Substitutions in a minibinder against a DUF6968 domain-containing protein

The target is a DUF6968 domain-containing protein from Hyphomicrobiales, with the sequence: MLIATRLITLIQNSNKIQVEVRLFAPIKEEADWICWYEIDWPSARRSSFAAGLDSMQAIYLAQQKIGIDIYMSNHHAKGSIYWQTPNSGYGFPVPKNGRVFLVGEDKIFDG

The starting binder is: MSEEEIRQIINAGFFQFLKGLSDKYIDSLREEVKKSDKYSDKEKEKKYAEINQLENKFWDIIIYLIFALQN

Folding the sequences together gives this model.
Amino acid sequence: MLIATRLITLIQNSNKIQVEVRLFAPIKEEADWICWYEIDWPSARRSSFAAGLDSMQAIYLAQQKIGIDIYMSNHHAKGSIYWQTPNSGYGFPVPKNGRVFLVGEDKIFDG
Amino acid sequence: MSEEEIRQIINAGFFQFLKGLSDKYIDSLREEVKKSDKYSDKEKEKKYAEINQLENKFWDIIIYLIFALQN
């Protein structure tokens, strides 16, 4: 069940492409909660998940994982992707080891 | 520079290094499929889907390490 989305703009060959980021409702598995997400890159859909001790943690960790996925992507490295405005960040949290990658508004207390 | 800042810089360099190696290998696999004269377009699409799945696995491993090494 889809619970949240964000549209991110990718500039490719001077064209603007919308990339949809999708967060799904956490699902209880045997030992933990699994929260799936997708990033609908034009070349190939990225699909993965985070596991948490409860549904709240699974959602939070999935959002952190999305943040890292975007920041370490070649699209971010090339400066060809943005959410609101170029270099303003993407509005996702990141794990502690990802804080060095942050730009713009993401550096200000929400990282 | 604090100890924590130094550790974060070193870790970031390591993760970027791993990503670079992963990307290079994945690119070589895609190039092998692209160059092939022996596969139909449908067969190439299946090969690319398999490579995309492998790329996903490499991404998951690298991100796992990012989370695992922060403590």
């Amino acid at each position: 069940m889809l619970i949240a989305t964000r549209l991110i703009t990718l500039i490719q060959n001077s064209n603007k492409i919308q990339v949809e980021v999708r967060l799904f409702a956490p699902i209880k598995e045997e030992a933990d909660w699994i929260c799936w997400y997708e990033i609908d890159w034009p070349s190939a859909r990225r699909s993965s998940f985070a596991a948490g001790l409860d549904s709240m943690q699974a959602i939070y960790l999935a959002q952190q994982k999305i943040g890292i996925d975007i920041y370490m992507s070649n699209h971010h490295a090339k400066g060809s992707i943005y959410w609101q405005t170029p270099n303003s960040g993407y509005g996702f949290p990141v794990p502690k080891n990802g804080r060095v990658f942050l730009v713009g508004e993401d550096k200000i207390f929400d990282g | 520079m604090s100890e924590e800042e130094i550790r974060q810089i070193i870790n970031a360099g390591f993760f970027q290094f791993l990503k670079g190696l992963s990307d290079k290998y994945i690119d070589s696999l895609r190039e092998e499929v692209k160059k092939s004269d022996k596969y139909s377009d449908k067969e190439k699409e299946k090969k690319y889907a398999e490579i995309n799945q492998l790329e996903n696995k490499f991404w998951d491993i690298i991100i796992y390490l990012i989370f695992a090494l922060q403590n």

All structures and binding effects described here are computed, and none has been tested by experiment.

The first variant combines N56L, in the binder's second helix, with Q70M, in the loop after it, and is predicted to bind far worse than the starting design, which remains the reference. The original Asn56 hydrogen-bonds to target Arg46 and Ser47, and Gln70 to the backbone of target Lys96. Both replacements lack polar side-chain groups, but the variant has no reliable docked structure, and their effects cannot be separated.

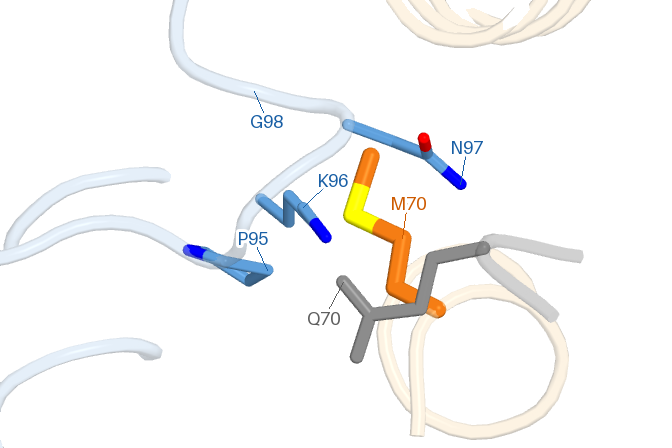
Q70M is shown with target Pro95, Lys96, Asn97 and Gly98, with the old side chain in gray, the new one in orange and the target in blue. The close-ups each come from a single predicted structure, whose polar contacts are dashed; the text follows the consensus of the predictions, so the two can differ.

With K19I, in the first helix, predicted binding is much worse. Lys19 lies against target Met72 and hydrogen-bonds to its backbone and to target Asn74. Isoleucine keeps only the nonpolar contact, and binder Ile66 loses touch with target Asn97. The site appears to need lysine's reach and hydrogen-bond donor.

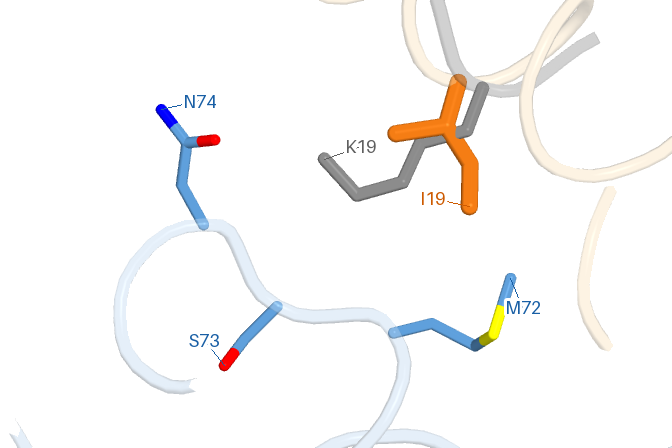
K19I is shown with target Met72, Ser73 and Asn74.

I61G, in the second helix, leaves predicted binding about the same. Neither isoleucine nor glycine makes a persistent target contact here, which probably explains the tolerance. The reference is unchanged.

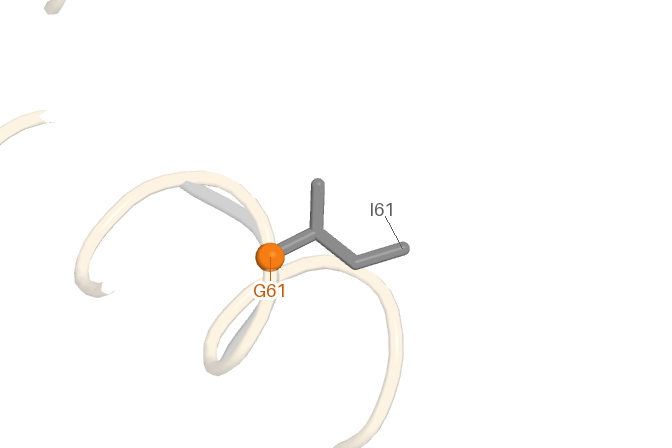
I61G is shown, with no target residue near enough to draw.

Pairing I63F with L69F in the second helix gives a variant predicted to bind far worse. Phe63 keeps isoleucine's contacts with target Lys65 and Ile68 and adds Asp69, while position 69 of the binder only grazes target Asn97 either way. However, binder Ile66 loses target Ile68 and Asn97, and the backbone bond from binder Asn56 to target Arg46 disappears. The added bulk may keep the helix from seating closely, though neither ring is tested alone.

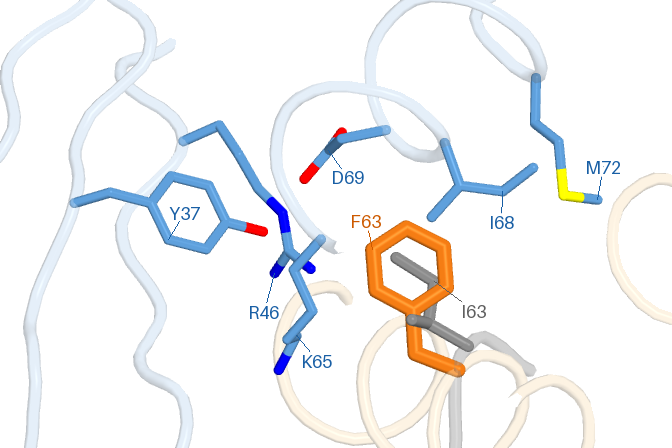
I63F is shown with target Tyr37, Arg46, Lys65, Ile68, Asp69 and Met72.

W59M together with I61G, both in the second helix, is predicted to bind better and becomes the reference. Met59 rests against target Arg46 and Met72, as tryptophan did. Binder Ile66 now reaches target Met72, and hydrogen bonds form from binder Asp23 to target Asn74 and from the binder's Leu69 backbone to target Asn97, although binder Asn11 loses its bond to Asn97. Since I61G alone had little effect, W59M is the likelier cause, perhaps because a slimmer, flexible side chain lets the helix settle.

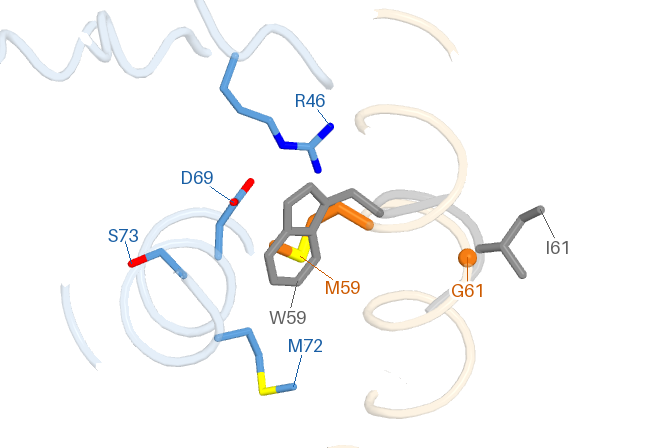
W59M and I61G are shown with target Arg46, Asp69, Met72 and Ser73.

The second-helix pair D60E and L69N is predicted to bind much worse, and no dependable binding pose emerges. In the reference, Asp60 forms salt bridges with target Arg46 and Lys65 and a hydrogen bond with Ser48. Glutamate keeps the charge but may be too long for this arrangement. The loss of leucine, whose backbone bonds to target Asn97, could also contribute.

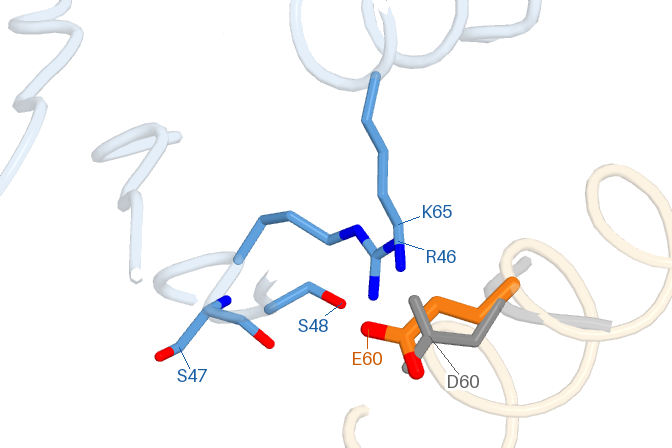
D60E is shown with target Arg46, Ser47, Ser48 and Lys65, with the variant overlaid on the reference pose.

Predicted binding also falls sharply with L65E and I66E, in the same helix, and the complex cannot be modeled with confidence. Leu65 only brushes target Asn97, but Ile66 sits among target Ile68, Met72, Pro95 and Asn97. Burying a charge in that largely nonpolar patch is probably costly, although the substitutions are not separated.

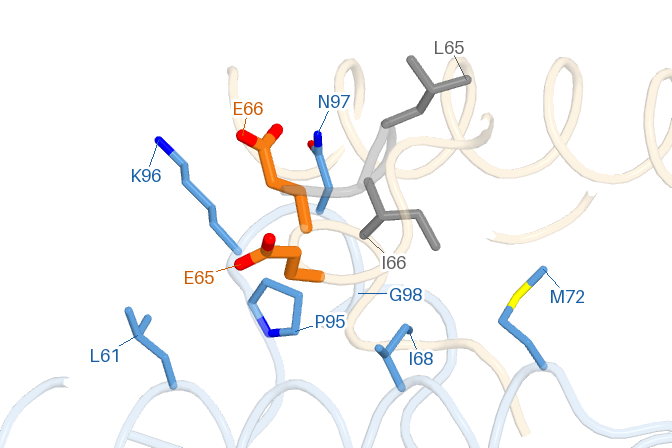
I66E and L65E are shown with target Leu61, Ile68, Met72, Pro95, Lys96, Asn97 and Gly98, with the variant overlaid on the reference pose.

D60S alone is predicted to bind far worse, again without a reliable pose. Serine can hydrogen-bond but cannot replace the salt bridges to target Arg46 and Lys65. Taken with the variant containing D60E, this suggests that aspartate's charge matters, and possibly its length too.

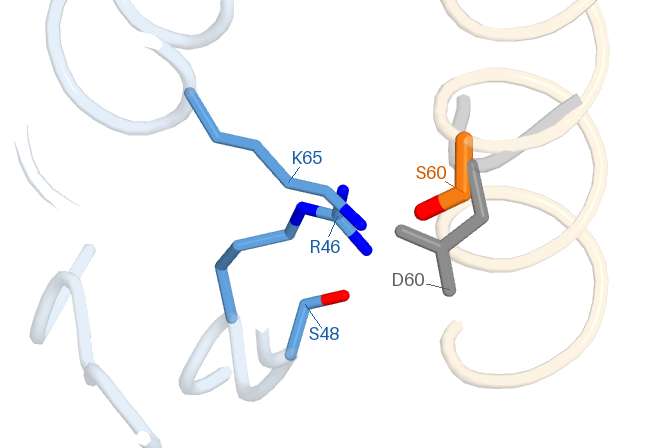
D60S is shown with target Arg46, Ser48 and Lys65, with the variant overlaid on the reference pose.

N71S, at the binder's C-terminus, makes little difference to predicted binding and is not kept. Asparagine has only a glancing contact with target Lys96 and serine has no lasting one, so little appears to be at stake.

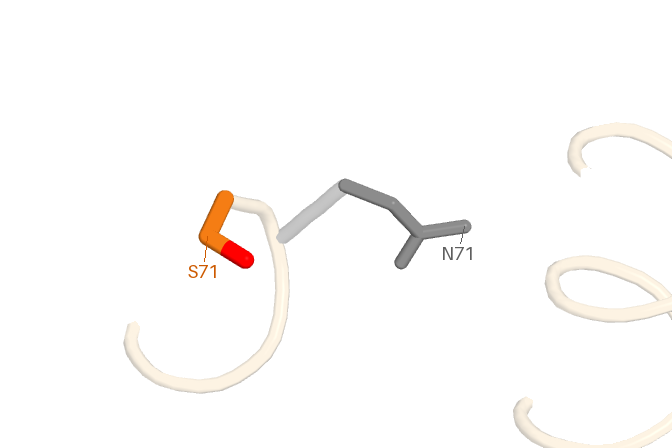
N71S is shown with the reference binder overlaid on the new pose and no target residue in range.

N11L, in the first helix, is predicted to bind better and is carried forward as the new reference. Like asparagine in the preceding reference, leucine only skims target Asn97. The new contacts lie elsewhere: binder Gln8 hydrogen-bonds to Asn97, and binder Gln70 meets target Pro95. Leucine favors helices more than asparagine does, and its nonpolar bulk may help position its neighbors.

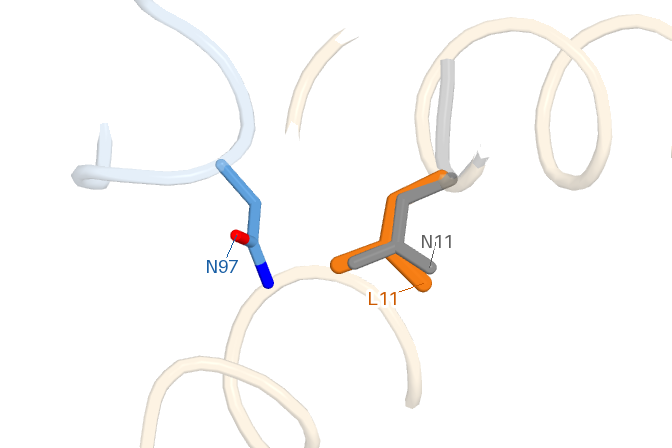
N11L is shown with target Asn97.

Changing the same position again, with L11Q, gives worse predicted binding. Glutamine stays at the fringe of target Asn97, but binder Gln8 and Phe15 lose their contacts with that residue, and the salt bridge between binder Glu4 and target Lys96 breaks. Glutamine also suits helices, so leucine's nonpolar character probably matters.

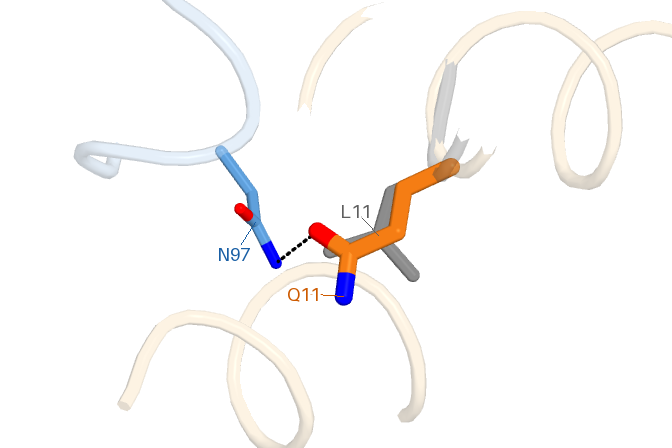
L11Q is shown with target Asn97.

The variant with A12L in the first helix and Q70E in the terminal loop is predicted to bind worse. Leu12 adds target Val100 to alanine's contact with Phe101, but binder Gln16 loses Phe101, and binder Phe15 shifts there from target Asn97. Glu70 gives up glutamine's contacts with target Pro95 and Lys96, including the backbone hydrogen bond. Either substitution could be responsible.

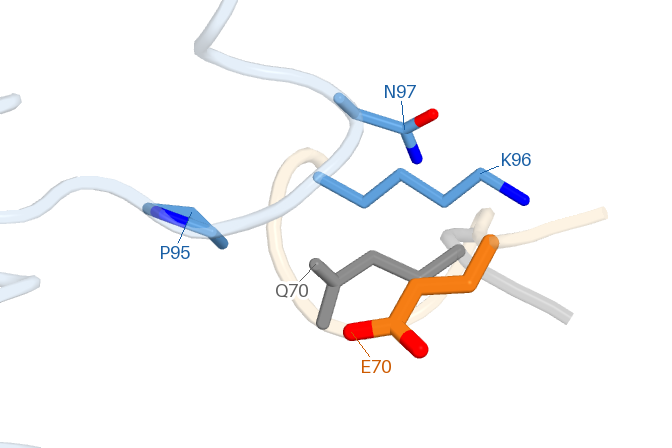
Q70E is shown with target Pro95, Lys96 and Asn97.

A12V with Q16F, both in the first helix, also binds worse in the prediction. Both positions keep their contact with target Phe101, while Val12 adds target Val100 and Phe16 adds target Met72. The salt bridge from binder Glu4 to target Lys96 is lost, so the larger side chains may displace the helix.

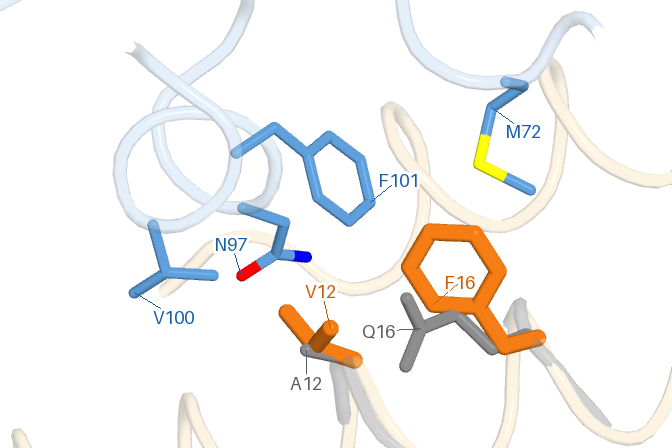
A12V and Q16F are shown with target Met72, Asn97, Val100 and Phe101.

For L11A, the prediction is worse binding. Alanine has no stable target contact, and the contacts that arrived with leucine, binder Gln8 to target Asn97 and binder Gln70 to target Pro95, disappear. Alanine is nonpolar and favors helices, so size also seems important here.

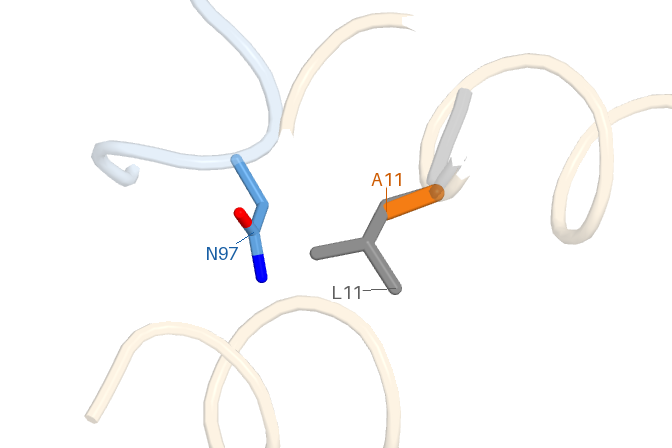
L11A is shown with target Asn97.

K19E and N56D, one in each helix, are together predicted to bind worse. Asp56 retains the backbone bond to target Arg46 and adds a salt bridge to it. Glu19 stays against target Met72 but loses the hydrogen bond to Asn74. That loss echoes K19I and may outweigh the new salt bridge, although N56D is not assessed alone.

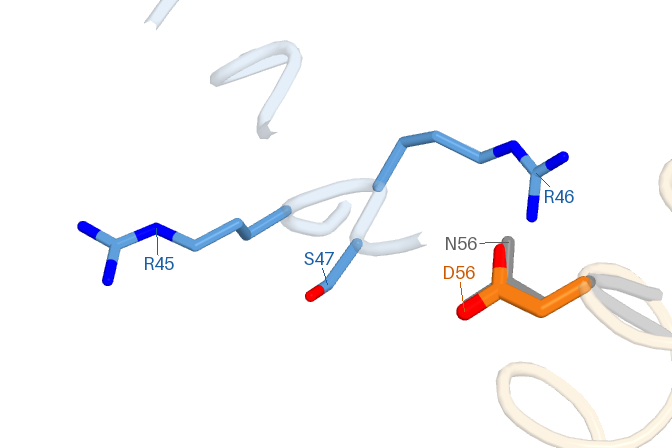
N56D is shown with target Arg45, Arg46 and Ser47.

F15L, in the first helix, weakens predicted binding. Phenylalanine lies against target Asn97, whereas leucine only grazes target Met72. Binder Leu11 moves against Asn97, binder Gln8 switches from Asn97 to the target's Lys96 backbone, and binder Ile66 loses Met72. The aromatic ring seems to fill space that leucine cannot.

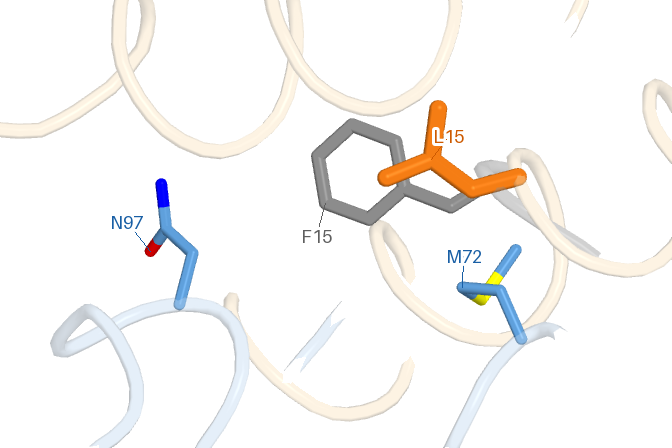
F15L is shown with target Met72 and Asn97.

Q70N is predicted to bind about as well as the reference, which is retained. The shorter side chain gives up the contacts with target Pro95 and Lys96 and only brushes Asn97, and binder Asn52 and Ile66 lose target Ala44 and Pro95, respectively. The contacts do not explain the unchanged outcome, which suggests that those made by Gln70 are dispensable.

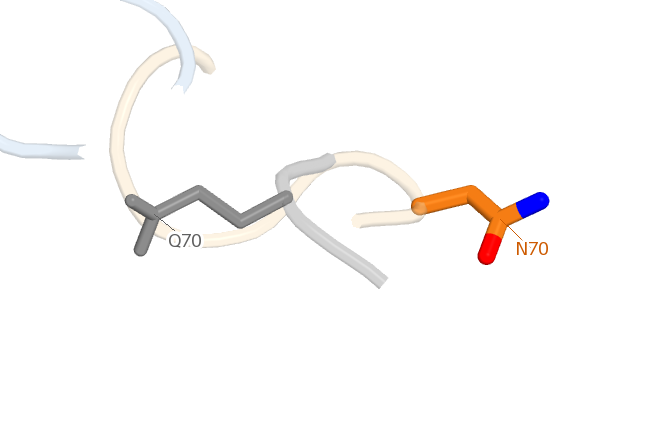
Q70N is shown with the reference binder overlaid on the new pose and no target residue in range.

A12V on its own is predicted to bind worse. Valine touches target Val100 as well as Phe101, but binder Glu4 loses target Lys96 and binder Phe15 loses target Asn97. Every variant that enlarges Ala12 gains Val100 yet fares worse, consistent with a tight space where extra bulk shifts the first helix.

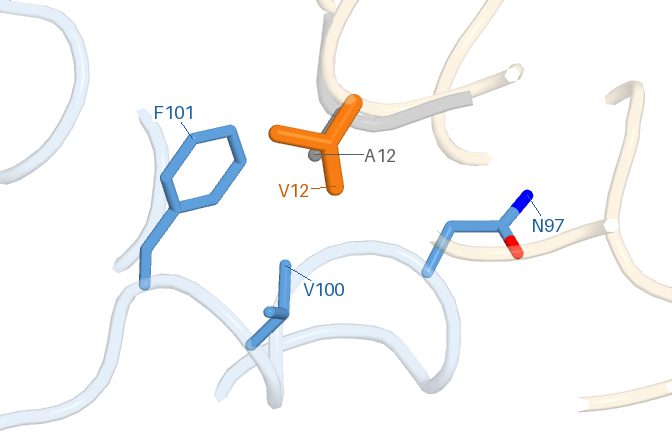
A12V is shown with target Asn97, Val100 and Phe101.

The best design carries N11L, W59M and I61G. It has a confidently modeled interface and is predicted to bind far better than the starting binder. Its sequence is: MSEEEIRQIILAGFFQFLKGLSDKYIDSLREEVKKSDKYSDKEKEKKYAEINQLENKFMDGIIYLIFALQN

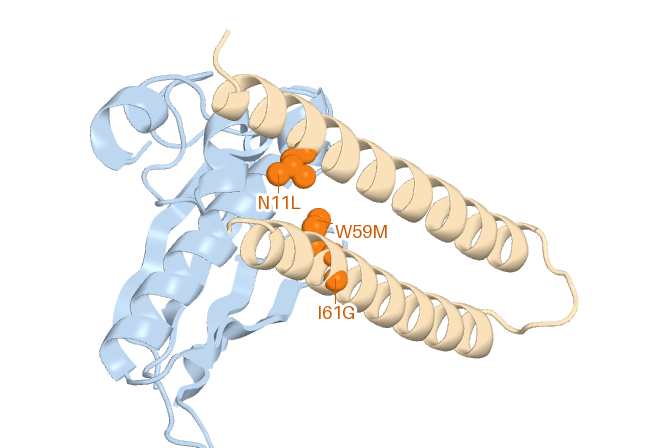
The final complex is shown with the target in pale blue, the binder in pale orange and the substituted side chains as orange spheres.

Against this target, the predictions favor a second helix with aspartate at binder position 60, between target Arg46 and Lys65, and flexible methionine at 59, against target Arg46 and Met72. They favor keeping Ile63 and Ile66 beside target Ile68, though these were changed only in pairs. Binder Phe67 contacts target Gln64, Lys65 and Pro95 but was never varied. In the binder's first helix, they favor lysine at 19 for target Met72 and Asn74, phenylalanine at 15 against target Asn97, small alanine at 12 against target Phe101, and a sizable nonpolar residue such as leucine at 11. Binder positions 61 and 71 tolerate smaller residues, and 70 tolerates asparagine. The predictions argue against removing the charge at 60, replacing Lys19 or enlarging Ala12 and, less certainly, against extra bulk at 63 or a charge at 66. An added local contact often comes with worse predicted binding when contacts elsewhere are lost.